A tyrosine, one helical turn from a phenylalanine, marked the aromatic end of a long helical site on the target, a CZB domain-containing protein from Campylobacter. All structures and outcomes described here were computed predictions, untested by experiment.

Target sequence: MSEFTRKFAALTEQSHNIQKSSTFIANSIFFNLVKLDHIAFKVNGYNRVFNRTGETLADHTSCRMGKWYTGKGKETFGKLPEFAKLEAPHKAVHDKINSAISLAKKCDDFECQNNKPQIIESLIAAEAASLQLFDTFKELSCNAKRNLEALLEKEGQSN

Starting binder: MNTIAEFRALIREGYAAIDRSDREGLEESVQAVDDFLERLNRAVGRDLLEAYKNGESQPDAADA

Structure prediction before any mutation:
Amino acid sequence: MSEFTRKFAALTEQSHNIQKSSTFIANSIFFNLVKLDHIAFKVNGYNRVFNRTGETLADHTSCRMGKWYTGKGKETFGKLPEFAKLEAPHKAVHDKINSAISLAKKCDDFECQNNKPQIIESLIAAEAASLQLFDTFKELSCNAKRNLEALLEKEGQSN
Amino acid sequence: MNTIAEFRALIREGYAAIDRSDREGLEESVQAVDDFLERLNRAVGRDLLEAYKNGESQPDAADA
Repeated sequence: MSEFTRKFAALTEQSHNIQKSSTFIANSIFFNLVKLDHIAFKVNGYNRVFNRTGETLADHTSCRMGKWYTGKGKETFGKLPEFAKLEAPHKAVHDKINSAISLAKKCDDFECQNNKPQIIESLIAAEAASLQLFDTFKELSCNAKRNLEALLEKEGQSN
Repeated sequence: MNTIAEFRALIREGYAAIDRSDREGLEESVQAVDDFLERLNRAVGRDLLEAYKNGESQPDAADA
């Protein structure tokens, strides 16, 4: 009787742990998708700089991450301090890439200036922001996992 | 290096973990993809920024 009760309680707890772990894994997959999106965003941005079209890309509020940040992401992660830390590097990636695109626009006027140093500065800033964005997602994942593990330990100890 | 083949292999590992209900294997695959994306992000930024600094067109690796 007591062995059966212990096994049944363990099964119930394992079911709760599976659900929470699956949610964490799904969020981690989504973070990978967002990271891939921003790698692609940068590649597209560099292409526009090379081609000198001046055709800027979307701002940070209209991409998949931007929509998630004001929606489901805020509901899920809004209490974690790392969530707030996502905004600045995310905005900076979009802003610095678009600044480089605008500065690179082909100019037909005899007053055209060589903007290459300013373009390089903007691209360097975009790369730094991109690394910070990836690092901040890593911090968010680690903190979210740590909170999940602490919650599971607390539930296992409570009556 | 063969970036597409590496990415496909990592994704295949994740699907294999799902097929055998291996939660820990899936977590490892997701982490491996994360590590790969960090390397890819650094490589893309380094290569394209240097190409722009040097006045070069994009590298031939984009010929896939």

The binder's second helix lay along the site, running from the target's I25 past N32 and I39 to the aromatic pair, Y46 and F50.

## Trial 1: E38→D

The binder's E38, close to the like charge of the target's D135, was shortened to aspartate. Taken on its own, the edit appeared neutral for predicted binding and was dropped. D38 formed salt bridges with the target's K35 and K138, and the binder's D34 also reached K138. Competition from water may have made these pairs worth little.

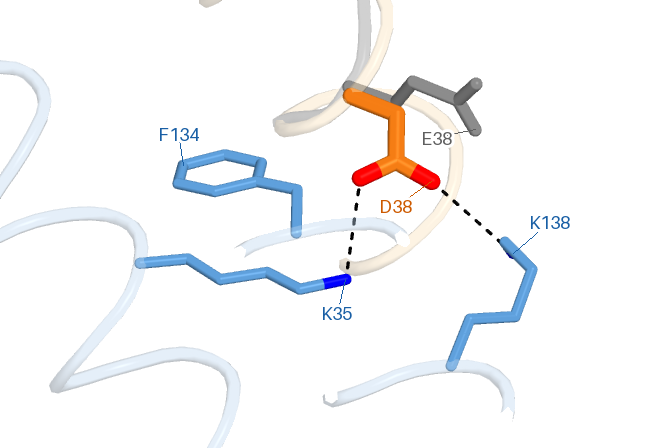
E38→D, with the old side chain gray, the new one orange, and the target's K35, F134 and K138 blue. In every panel, a dashed line is a polar contact in that particular model; the text counts only contacts that most of the models share.

## Trial 2: R23→L and V33→I

The binder's R23, which grazed the target's S21 and I25, became leucine, while V33, against the target's N32, became isoleucine. Predicted binding improved, and both edits were carried forward. L23 settled onto I25, and I33 stayed against N32. Leucine plausibly suited its nonpolar partner better than arginine had, but this trial could not separate the edits.

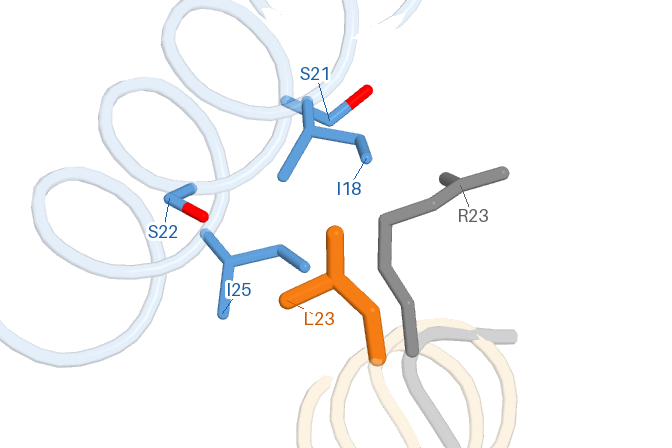
R23→L beside the target's I18, S21, S22 and I25.

## Trial 3: K53→L and Q58→F

The binder's K53 touched the target's I120 and made a backbone hydrogen bond to K116, while Q58 brushed the target's F50. With leucine and phenylalanine in their places, the binder was predicted to rank alongside the best design so far, and neither was kept. L53 retained only the I120 contact, F58 lay against the target's Y46, N47 and F50, and the binder's A51 met F50. Holding the loop at F58 in place may have cost what the packing gained.

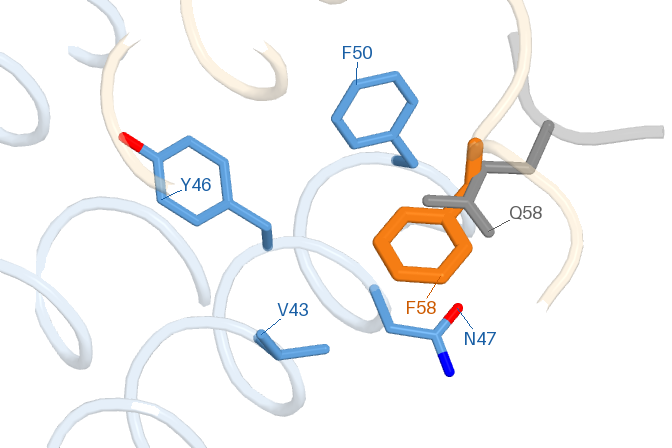
Q58→F near the target's V43, Y46, N47 and F50.

## Trial 4: L26→E

L26, a binder loop residue resting on the target's I25, became glutamate. By itself, the edit appeared to favor binding in the prediction, and it joined the best design so far.

E26 had no lasting target contact, but the binder shifted. On its first helix, I4 gained the target's N47 and F50, and F7 moved from the target's L36 to V43. The binder's E38 lost a salt bridge to K138, and its L48 left V43. The benefit probably came from this new seating, perhaps because a charged residue no longer held the loop against I25.

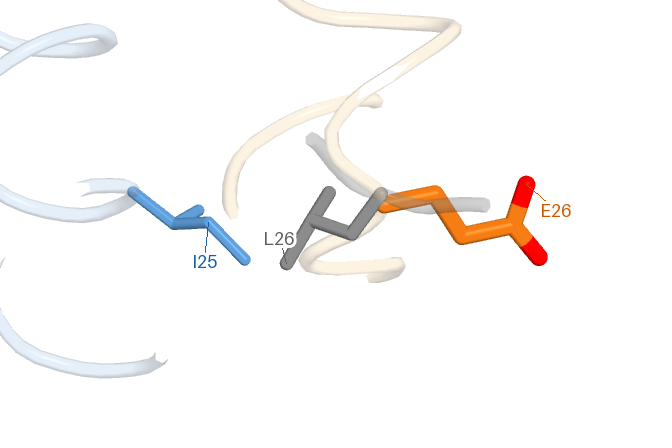
L26→E with the target's I25.

## Trial 5: I11→V and A61→L

The binder's I11, nestled among the target's L36, I39, A40 and V43, became valine, and A61, at the fringe of the target's N47, became leucine. Computed binding was about unchanged, so both were set aside. V11 reached only L36 and A40, and L61 remained peripheral. In the binder's tail, D60 met the target's N51 while D63 lost a hydrogen bond to N47. Valine apparently preserved enough nonpolar contact.

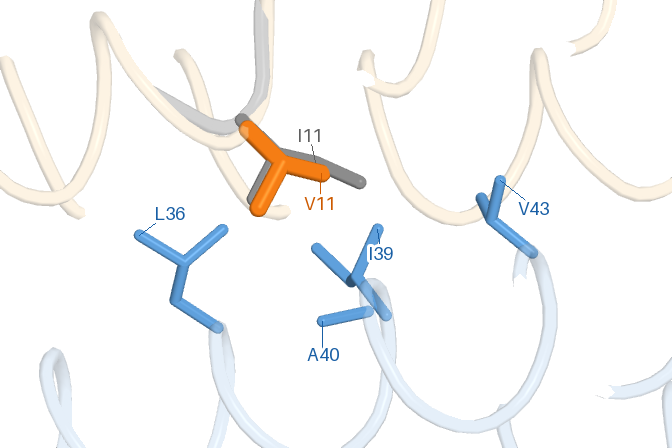
I11→V among the target's L36, I39, A40 and V43.

## Trial 6: F7→V and L49→V

Valine replaced both the binder's F7, on the target's V43, and its L49, on the target's Y46, L123 and I124. The result was predicted to rank with the best design so far, which stood. V7 kept V43, and V49 kept only Y46. Among several nearby adjustments, the binder's Y52 picked up L123, possibly compensating.

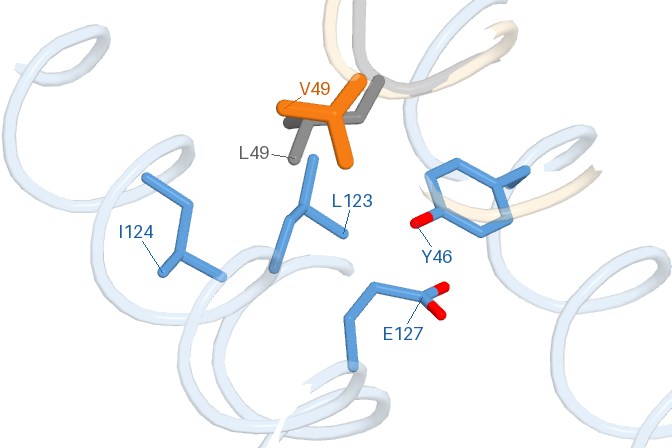
L49→V near the target's Y46, L123, I124 and E127.

## Trial 7: K53→I

The binder's K53, beside the target's K116 and I120, became isoleucine. Alone, this appeared neutral for modelled binding and was not adopted. Both the backbone hydrogen bond and the I120 packing survived, suggesting that neither needed lysine's charge.

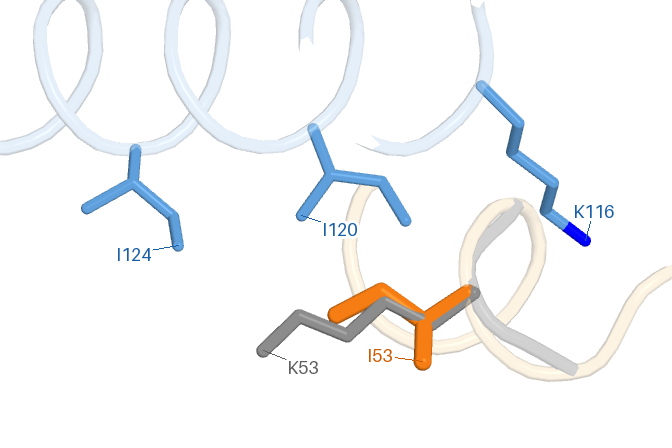
K53→I beside the target's K116, I120 and I124.

## Trial 8: K53→R

The same binder lysine, against the target's K116 and I120, next became arginine. Predicted binding held level, and lysine stayed. R53 made the same contacts, probably because its nonpolar stem could serve I120 equally well.

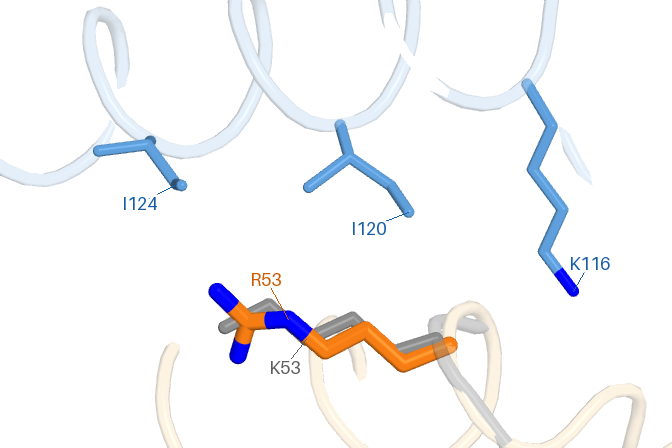
K53→R beside the target's K116, I120 and I124.

## Trial 9: L48→M

The binder's L48, lying on the target's Y46, became methionine. With this edit, the binder was expected to match the best design so far, which was retained. M48 still covered Y46 and the binder's A51 gained the target's F50, while its V44, L49 and D63 let go of the target's K42, Y46 and N47, respectively. Either nonpolar chain seemed adequate for the ring.

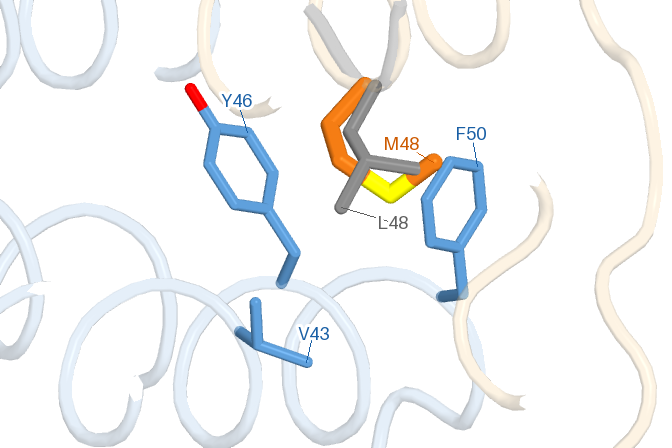
L48→M near the target's V43, Y46 and F50.

## Trial 10: I33→V

The binder's I33, on the target's N32, was returned to valine. Taken alone, the reversal appeared neutral for predicted binding, and isoleucine remained. V33 still reached N32. This pointed to R23→L as the likelier source of the gain in trial 2, although the binder had shifted since then.

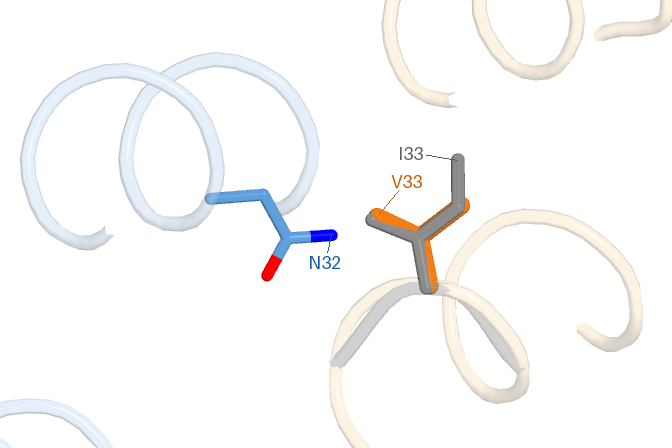
I33→V against the target's N32.

## Trial 11: R42→I and Y52→L

The binder's R42, on the target's L131, became isoleucine, and Y52, among the target's V49, F50, K116, I119 and I120, became leucine. Modelled binding was much the same, and neither edit was kept. I42 scarcely reached L131. L52 held V49, F50, I120 and a backbone hydrogen bond to K116, and the binder's L49 gained I120, so an aromatic ring seemed dispensable here.

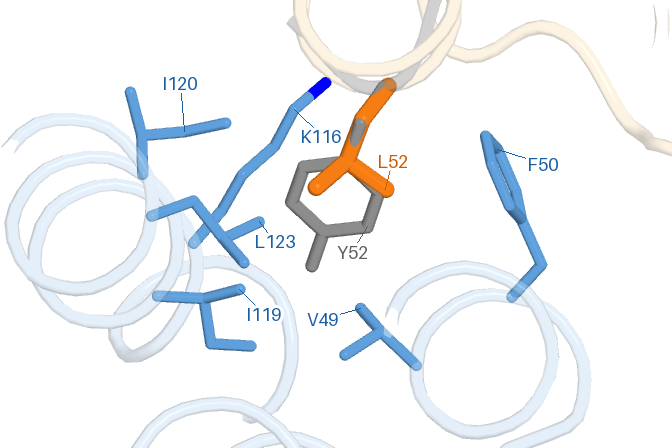
Y52→L among the target's V49, F50, K116, I119, I120 and L123.

## Trial 12: E13→Q and I33→V

The binder's E13, which had no regular partner on the target, became glutamine, and I33, on the target's N32, became valine. The predicted rank was level with the best design so far, which stayed. V33 kept N32, and Q13 remained off the interface, likely explaining why the lost charge mattered little.

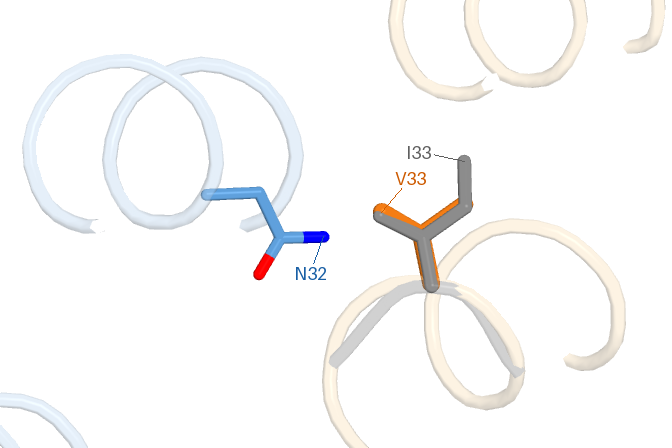
I33→V with the target's N32.

## Trial 13: R8→K and I11→V

The binder's R8, hydrogen-bonded to the target's N44, became lysine, and I11, on the target's L36, I39, A40 and V43, became valine. Taken together, the edits appeared neutral for computed binding and were dropped. K8 lost the bond and only skimmed V43 and N47, while V11 gave up I39 and V43. The contacts did not explain why these losses were tolerated.

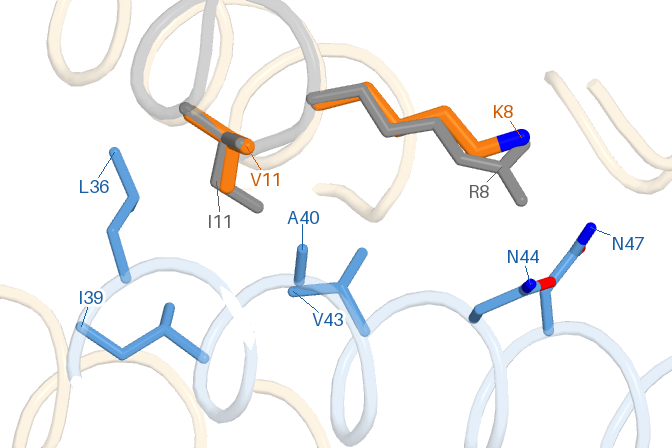
I11→V and R8→K near the target's L36, I39, A40, V43, N44 and N47.

## Trial 14: E27→R

E27, at the start of the binder's second helix and against the target's F24, became arginine. Predicted binding fell sharply, and the edit was rejected. R27 left F24 and only grazed the target's S21 and I25. The binder shifted, its I4 losing N47 and F50 and its F7 slipping from V43 back to L36. Reversing the charge apparently undid the seating gained in trial 4, perhaps through repulsion from the target's K145.

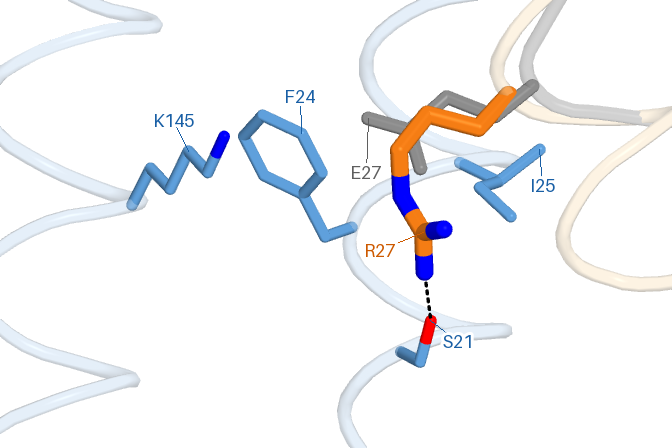
E27→R with the target's S21, F24, I25 and K145.

## Trial 15: D22→E and I33→V

The binder's D22, on the target's I29, was lengthened to glutamate, and I33, on the target's N32, was shortened to valine. This version was predicted to rank beside the best design so far and did not replace it. Both contacts persisted, presumably because each edit preserved the side chain's character.

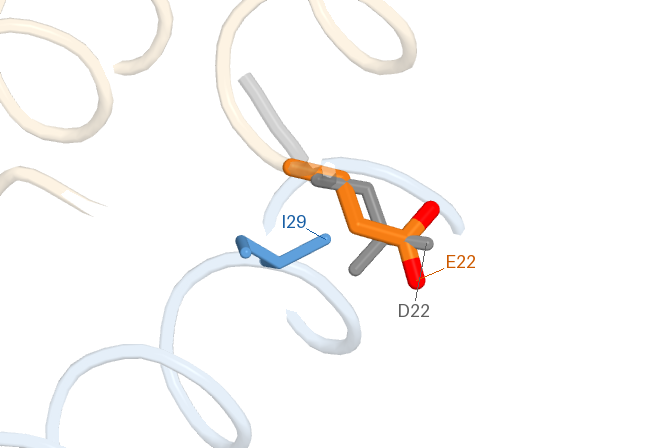
D22→E beside the target's I29.

## Trial 16: L40→H and K53→P

The binder's L40, on the target's I39, became histidine, and K53, beside the target's K116 and I120, became proline. Together they appeared to disfavor predicted binding strongly and were discarded. H40 still touched I39, but P53 lost I120 and the backbone hydrogen bond. The binder moved, with I4 and F7 losing the same contacts as in trial 14. Proline may have distorted the helix, or polar histidine may have suited I39 poorly; neither edit was tried alone.

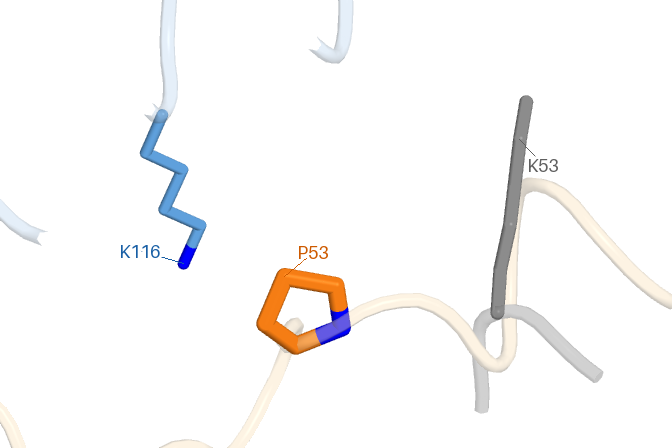
K53→P near the target's K116, with the old binder laid onto the new pose.

## Trial 17: G25→S

The binder's loop residue G25, in slight contact with the target's I25, became serine. Predicted binding was essentially unchanged, and glycine stayed. S25 was just as marginal, probably too small to add useful packing.

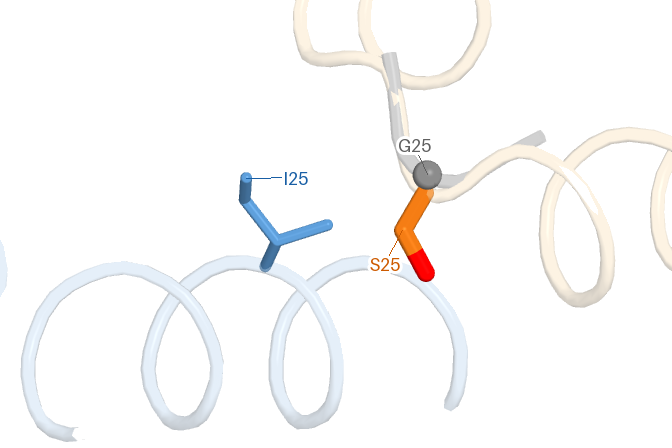
G25→S near the target's I25.

## The final design and the site's preferences

The best design overall carried R23→L, L26→E and V33→I. It was predicted to bind far better than the start, with a confidently modelled interface.

Final binder: MNTIAEFRALIREGYAAIDRSDLEGEEESVQAIDDFLERLNRAVGRDLLEAYKNGESQPDAADA

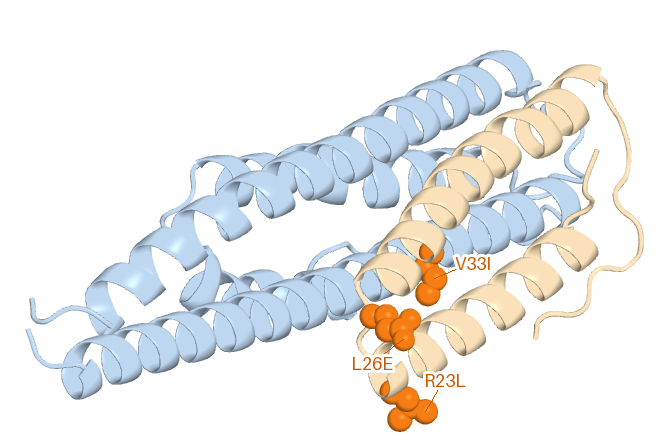
The final complex, with the target pale blue, the binder pale orange, and side chains that differ from the start as orange spheres.

The predictions favored two binder helices presenting nonpolar side chains along the site. The binder's F7, I11, I18, L37 and L40 covered the target's central strip of L36, I39 and V43, while its I4, V44, L48, L49 and Y52 gathered around Y46 and F50. Size was negotiable, since designs with valine at 7, 11 or 49, methionine at 48 or leucine at 52 held level. Position 53 accepted lysine, arginine, leucine or isoleucine, each offering carbon surface to the target's I120.

Polar contacts bordered this strip, joining the binder's Y15 to the target's D37, its D34 to K35, and its N41 to K42 and S130, though no edit tested those residues. Extra salt bridges and extra packing by the tail brought no predicted gain.

Around the turn between the helices, the predictions favored glutamate over leucine at 26, glutamate kept at 27 and, less certainly, leucine at 23. They weighed against arginine at 27 and against histidine at 40 combined with proline at 53, both of which drew the binder's I4 and F7 away from the target's N47, F50 and V43.